The target is bS18, a protein of the small subunit of the bacterial ribosome.

Target sequence: MAYRRRKKKIKKCRLCEMKLDYVDYKDTRLLSEFLTDKGKIIPKRLTGNCSKHQRMVKVAIKRARQMGLLPYLKI

The binder is an antibody Fv, with this starting sequence: VH: EVQLVQSGAEVKKPGSSVKVSCKASGYTFTNYYVHWVRQAPGQGLEWIGEINSLAGSTKYNQKFKDRATLTVDKSTSTAYMELSSLRSEDTAVYYCARSALINGFSKKDVWGQGTLVTVSS VL: DIQMTQSPSSVSASVGDRVTITCKASQSIGLRLAWYQQKPGKSPKLLIYKAYILASGVPSRFSDSGSGTDFTLTISSLQPEDFATYFCQQSDYTSDTFGGGTKVEIK

Predicted complex (target, then binder):
């Protein structure tokens, strides 16, 4: 009986690979990569971010919305 | 129908400025970036920069950052690109194009018709 | 900035031919690649985005393979309307960069 293993990709924290010490709320290109099609923040388990960077991303996105740099919903 | 309609062709002298308009219709203007891309005769495409139509914030190709200015007028759904200190090398067709602010991957799914800017003495 | 090297600069082909165009990035861009078709006197038209997703209305004879740094656009059976210039585009978080273009012309 031959075992088949499902290939699982381990997500690495992209922001660690970029060596970012902070997440700039004005960088809407970067921030949009952590939003769903409807504009919701993607949860940590799906982004692969470390806890520190996920918190930074969440704060930056919320600030960008408040400052009018990103919309809350995609219409 | 989603459209980007640009202003007409321009003939300019070296050292002057040009301002090209790009009027959007058929979609929610503030959900998209507007990009500016140029193409010199017989040449490839060159990205000039982008503007967030919601916030007015910009990113520029480093080559153009000292001479290009991108603006939007949300009330008319119109984007503008101004290029100063014109040289003969700036002779090109200038395009506007949109990409979604959220999950857009910078894909330019709708383009304007292009505006020929000719710089000559 | 990320450099995009596109080859060949031109290819002569006949209707029905398989055509391949390559695009190489100077560093990994993951899947952040798009392809555009441009006919003389016209604006570019989006063909493929996110490296493998066909834009609406684009025929299935167009496809892309690759990821990271090396990407290939394939036209499986060239049609008369496919004679045009093709550009790749990378989109990192700071800038867009186009490849130099590939002109596909009738043999």
């Amino acid at each position: 009986m031959a075992y088949r293993r499902r290939k699982k990709k381990i997500k690495k924290c992209r922001l660690c690979e970029m060596k970012l010490d902070y997440v700039d709320y004005k960088d809407t290109r970067l921030l949009s990569e952590f939003l769903t099609d409807k504009g919701k923040i993607i949860p940590k388990r799906l982004t692969g971010n470390c806890s520190k960077h996920q918190r930074m991303v969440k704060v930056a996105i919320k600030r960008a919305r408040q400052m009018g740099l990103l919309p809350y919903l995609k219409i | 129908e989603v459209q980007l309609v640009q202003s007409g062709a321009e003939v300019k002298k070296p050292g002057s400025s040009v301002k090209v308009s790009c009027k959007a219709s058929g979609y929610t203007f503030t959900n998209y970036y507007v990009h500016w891309v140029r193409q010199a005769p017989g040449q490839g495409l060159e990205w000039i920069g982008e503007i967030n139509s919601l916030a007015g914030s910009t990113k520029y190709n480093q080559k153009f950052k000292d001479r290009a200015t991108l603006t939007v007028d949300k009330s008319t759904s119109t984007a503008y690109m101004e290029l100063s200190s014109l040289r003969s090398e700036d002779t090109a067709v200038y395009y506007c194009a949109r990409s979604a602010l959220i999950n857009g991957f910078s894909k330019k799914d709708v383009w304007g018709q292009g505006t020929l800017v000719t710089v000559s003495s | 900035d990320i450099q995009m090297t596109q080859s060949p600069s031109s290819v002569s082909a006949s209707v029905g031919d398989r055509v391949t165009i390559t695009c190489k990035a100077s560093q990994s861009i993951g899947l952040r690649l798009a392809w555009y078709q441009q006919k003389p006197g016209k604006s570019p038209k989006l063909l493929i985005y996110k490296a493998y997703i066909l834009a609406s209305g684009v025929p299935s004879r167009f496809s892309d393979s690759g990821s990271g740094t090396d990407f290939t656009l394939t036209i499986s059976s060239l049609q008369p309307e496919d004679f045009a210039t093709y550009f790749c585009q990378q989109s990192d978080y700071t800038s867009d960069t186009f490849g130099g273009g590939t002109k596909v012309e009738i043999k």

The site on the target combines helical residues, including R14, L15, M18 and much of T28 to F34, with loop residues such as D27, L35 to D37, G39 and G68 to P71. Binder residues are always marked heavy or light, and numbering is sequential along each chain, not by an antibody scheme.

All structures and binding effects here are computed, not measured. Each variant is built on the best design so far, the baseline, and compared with it.

## Variant 1: heavy E50Y

Heavy E50Y, in CDR-H2, is predicted to be deleterious. The glutamate lies against target R29 and forms a salt bridge with it. Tyrosine is bulkier and uncharged, so losing that pairing is a plausible cause, although the variant cannot be placed reliably on the target. The glutamate stays.

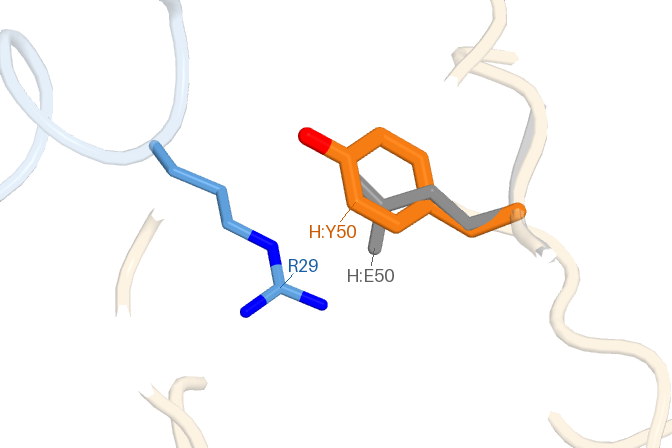
Heavy E50Y near target R29, overlaid on the baseline pose, with the old side chain gray, the new one orange and target residues blue. Only one of the repeated predictions is pictured each time, with dashes for its possible hydrogen bonds; the description keeps to bonds found in a majority of the models.

## Variant 2: light G30S

Light G30S, in CDR-L1, scores about level with the baseline. Neither glycine nor serine makes a lasting contact with the target, so the added hydroxyl appears to have no partner. The mutation is not kept.

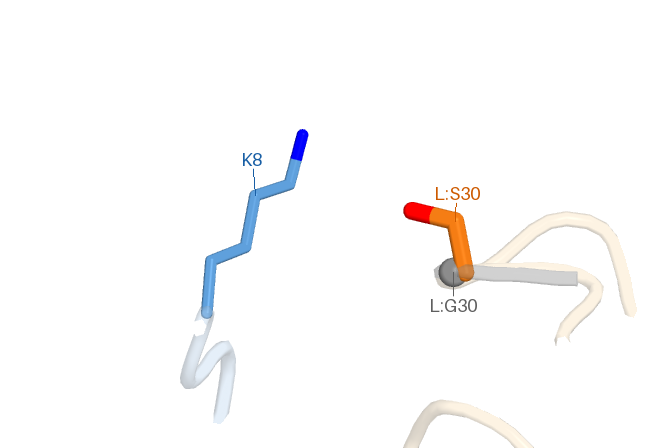
Light G30S with target K8, the baseline binder overlaid on the variant's pose.

## Variant 3: heavy L54E/A55D

The predicted effect of heavy L54E/A55D, in CDR-H2, is negative. The leucine rests on target G68, L69 and L70, and the alanine on target L69. The variant has no dependable pose, but carboxylates probably suit this nonpolar loop poorly, since burying a charge without a partner is costly. Either mutation could be responsible, and both are dropped.

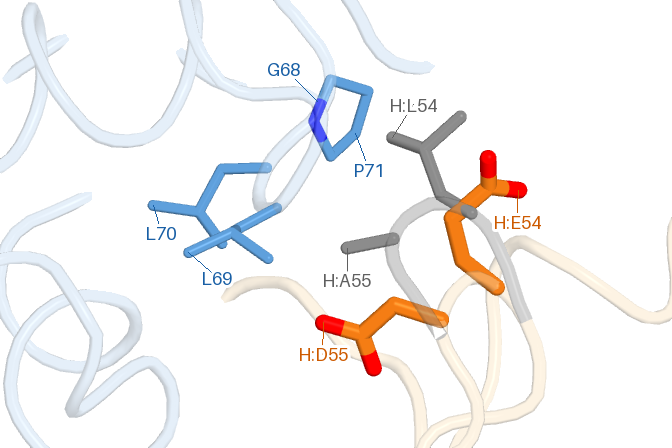
Heavy L54E/A55D with target G68, L69, L70 and P71.

## Variant 4: heavy F105L/light Y93F

Heavy F105L/light Y93F, in CDR-H3 and CDR-L3, scores above the baseline. Light Y93 touches target M18 and L30. The phenylalanine keeps these contacts, adds target R14, L15 and E33, and hydrogen bonds through its backbone to target R29. Without the hydroxyl, the ring may settle more easily against the helices.

Heavy F105 has no stable contact, and the leucine only grazes target E33. The contacts point toward the light chain, but neither mutation is tested alone. Both enter the baseline.

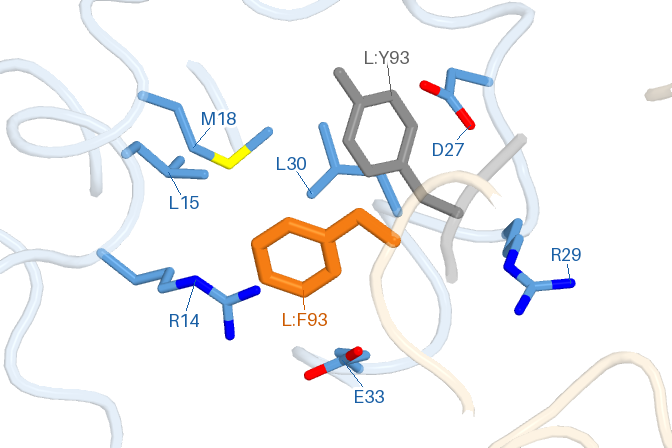
Light Y93F among target R14, L15, M18, R29, L30 and E33.

## Variant 5: light S95T

Light S95T, in CDR-L3, is predicted to be neutral. Both residues hydrogen bond to target R29 through the backbone, an interaction that an extra side-chain methyl need not disturb. Serine is retained.

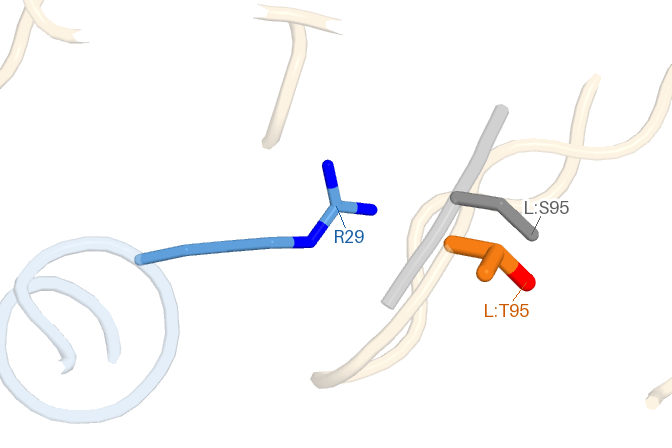
Light S95T beside target R29.

## Variant 6: heavy I102F

For heavy I102F, in CDR-H3, the predicted effect is positive. Isoleucine contacts target L35, G39 and P71, while phenylalanine also reaches target D37, K38, L73 and K74. Nearby, heavy L101 gains packing against target P71, and heavy L105 against target E33. The broad ring seems to span the two target loops better than the smaller, branched side chain. The mutation is carried forward.

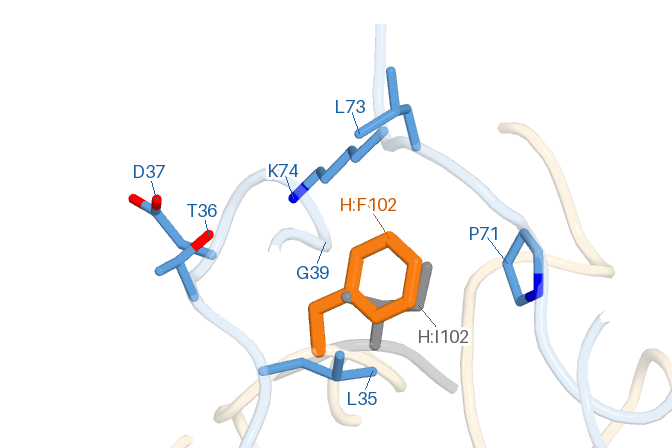
Heavy I102F with target L35, D37, G39, P71, L73 and K74.

## Variant 7: heavy L101G/light D96W

Heavy L101G/light D96W scores far below the baseline. In CDR-H3, the leucine leans on target P71 and its backbone hydrogen bonds to target S32. In CDR-L3, the aspartate forms a salt bridge with target R29.

Glycine removes a side chain and may loosen the loop, while tryptophan replaces a complementary charge with bulk. These explanations are tentative, because the variant's pose is uncertain and the two effects cannot be separated. Neither mutation is kept.

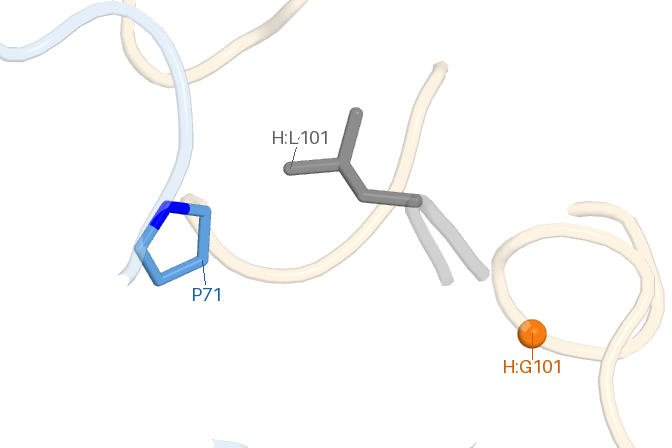
Heavy L101G near target P71, overlaid on the baseline pose.

## Variant 8: light G30R

Light G30R has essentially no predicted effect. Where glycine makes no persistent contact, arginine hydrogen bonds to the backbone of target K12, lies along target R14 and forms a salt bridge with target E17. The new contacts do not explain the result, though the cost of ordering and desolvating a long, charged side chain may offset them. Glycine stays.

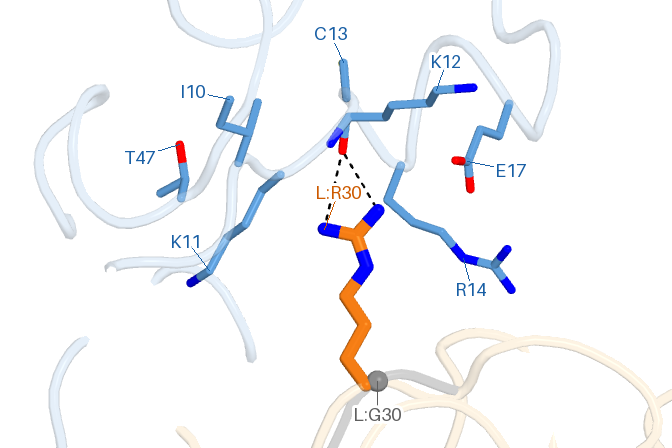
Light G30R with target K12, R14, E17 and their neighbors.

## Variant 9: light D92N/F93L

Light D92N/F93L, in CDR-L3, is predicted to be deleterious. Asparagine loses the aspartate's salt bridge with target R14. Leucine still touches target M18, L30 and E33, but gives up the ring's contacts with target R14, L15 and F34. Both positions keep their backbone hydrogen bonds to target R29. Reduced packing, lost charge or both may be the cause, and the baseline stands.

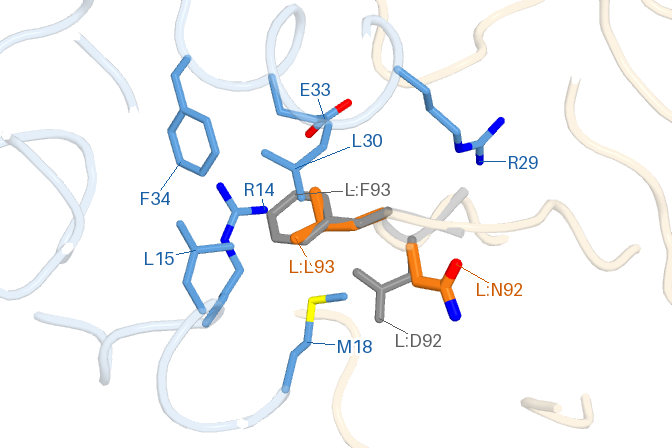
Light D92N/F93L with target R14, L15, M18, R29, L30, E33 and F34.

## Variant 10: light L31F

With light L31F, in CDR-L1, the design scores about the same as the baseline. Neither leucine nor phenylalanine engages the target consistently, so the larger hydrophobic surface apparently goes unused. Leucine remains.

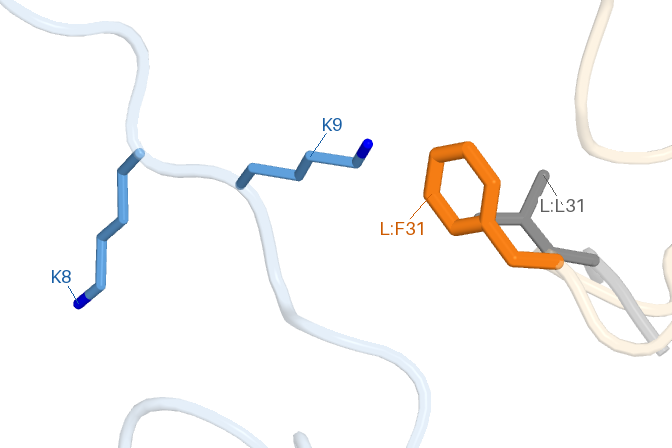
Light L31F with target K8 and K9.

## Variant 11: heavy Y33F

Heavy Y33F, in CDR-H1, is predicted to be strongly beneficial. Tyrosine hydrogen bonds to the backbone of target T28 and R29, whereas phenylalanine sits against target R29 and S32. The backbone hydrogen bond from heavy L101 to target S32 also disappears.

A hydrogen bond is not automatically a net gain. The hydroxyl may cost more to strip of water than its bonds repay, or it may hold the ring away from its best packing position. This variant becomes the baseline.

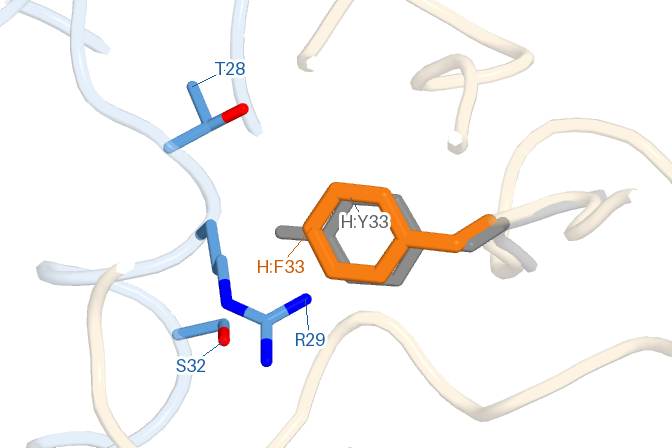
Heavy Y33F beside target T28, R29 and S32.

## Variant 12: light L31D

The predicted effect of light L31D is negligible. Like leucine, aspartate finds no regular partner on the target. Elsewhere, light D92 loses its salt bridge with target R14, which suggests that this pairing is not essential. The mutation is set aside.

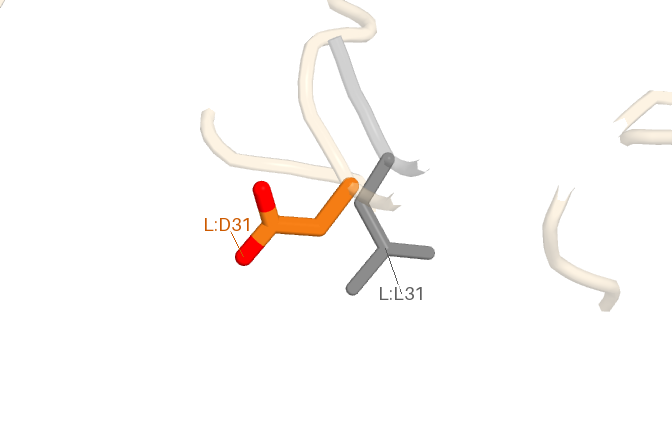
Light L31D, with no target residue near enough to be drawn.

## Variant 13: heavy F33Y/light D92E

Heavy F33Y/light D92E has a strongly negative predicted effect. The restored tyrosine hydrogen bonds to target T28 and R29 and still touches the latter, but no longer rests on target S32. Light E92 preserves the aspartate's interactions with target R14 and R29.

Heavy G104 and L105 lose their backbone hydrogen bonds to target E33, which now pairs with light R32, and heavy L105 loses contact with target R29. Since variant 11 isolates the opposite change at heavy 33, the tyrosine is the likely main cause, though light D92E may contribute. Both are discarded.

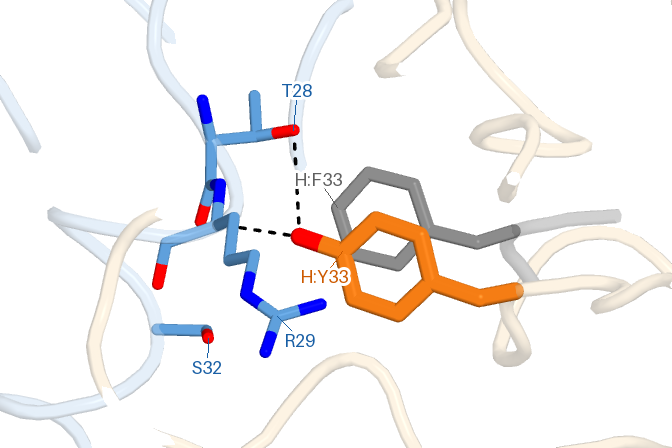
Heavy F33Y beside target T28, R29 and S32.

## Variant 14: light S95T

Light S95T, now on a baseline containing heavy F33 and F102, is again predicted to be neutral. The backbone hydrogen bond to target R29 persists, consistent with a contact that serine and threonine supply equally well. The baseline is unchanged.

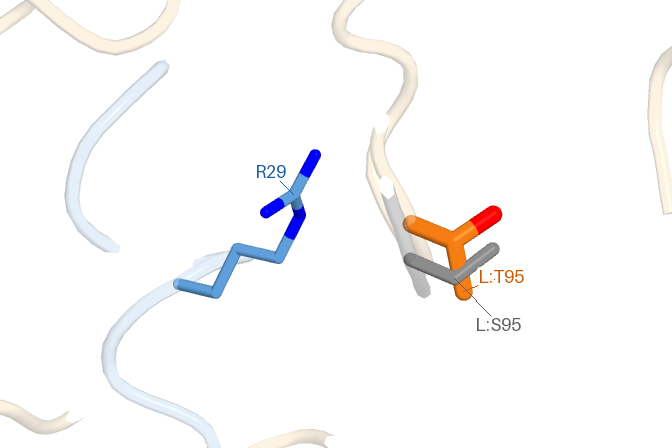
Light S95T with target R29.

## Variant 15: heavy A100S

Heavy A100S, in CDR-H3, scores above the baseline. Neither residue holds a contact with the target. Further along the loop, heavy N103 gains packing against target E33, while heavy F102 loses target K38. Direct contacts do not explain the improvement, although serine may subtly alter the loop's shape. The mutation is kept.

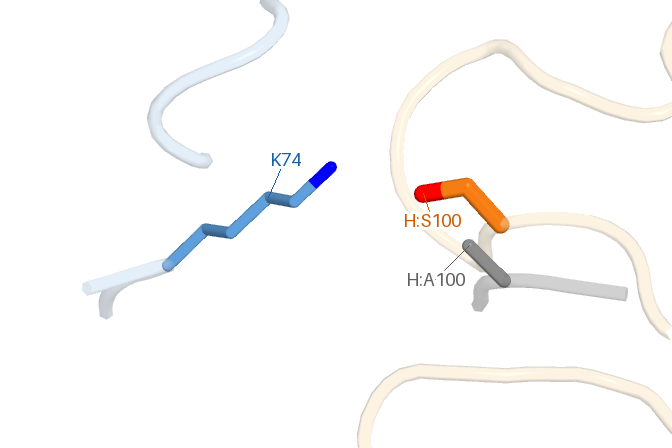
Heavy A100S with target K74.

## Variant 16: heavy F33D

Heavy F33D is predicted to be strongly deleterious. The ring's packing against target R29 and S32 is lost, and aspartate establishes no stable contact despite the nearby arginine. Heavy N103, G104 and L105 lose interactions with target E33, which again pairs with light R32. Together with the tyrosine results, this suggests that the position favors a nonpolar ring. Phenylalanine stays.

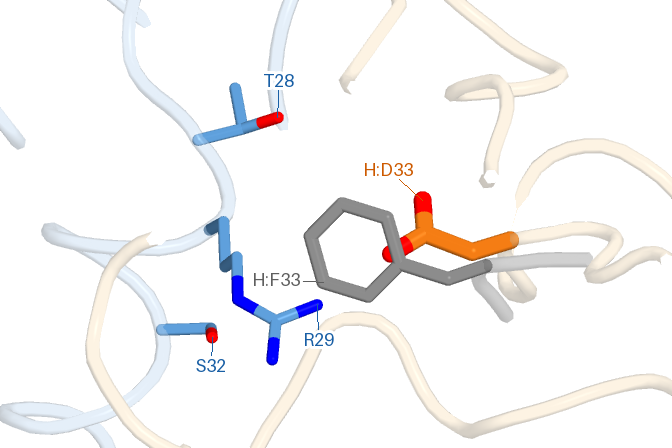
Heavy F33D beside target T28, R29 and S32.

## What the target favors

The best design is variant 15, which carries heavy Y33F/A100S/I102F/F105L and light Y93F and scores far above the start. Its interface is modelled with confidence.

Final sequence: VH: EVQLVQSGAEVKKPGSSVKVSCKASGYTFTNYFVHWVRQAPGQGLEWIGEINSLAGSTKYNQKFKDRATLTVDKSTSTAYMELSSLRSEDTAVYYCARSSLFNGLSKKDVWGQGTLVTVSS VL: DIQMTQSPSSVSASVGDRVTITCKASQSIGLRLAWYQQKPGKSPKLLIYKAYILASGVPSRFSDSGSGTDFTLTISSLQPEDFATYFCQQSDFTSDTFGGGTKVEIK

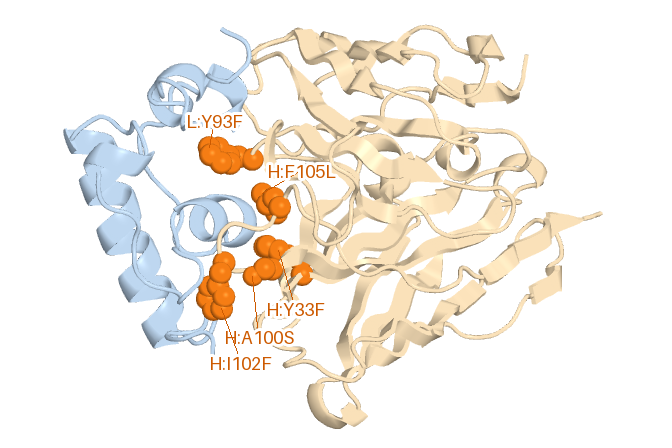
The final complex, with the target pale blue, the binder pale orange and side chains that differ from the start as orange spheres.

The predictions favor a binder that surrounds target R29. Heavy E50 and light D96 supply negative charge, the backbones of light 92, 93 and 95 supply hydrogen bonds, and heavy F33 supplies a nonpolar face. The clearest preference is at heavy 33, where phenylalanine scores far above both tyrosine and aspartate.

Around this center, the favored side chains are mostly hydrophobic: phenylalanine at heavy 102 between the target loops, heavy L54 and A55 against target L69, and heavy L101 against target P71. Light F93 covers the helical patch around target M18 and L30. Of these, only heavy 102 is tested alone. Serine is preferred to alanine at heavy 100, perhaps indirectly, and in the best design heavy 103 to 105 engage target E33.

The changes tried at light 30, 31 and 95 bring no predicted gain, even when they add contacts. The predictions argue against replacing the acids beside target R29 with bulky aromatics or putting a polar group at heavy 33. More tentatively, they also disfavor placing charges against the target's leucine-rich loop and shrinking the side chains at heavy 101 and light 93.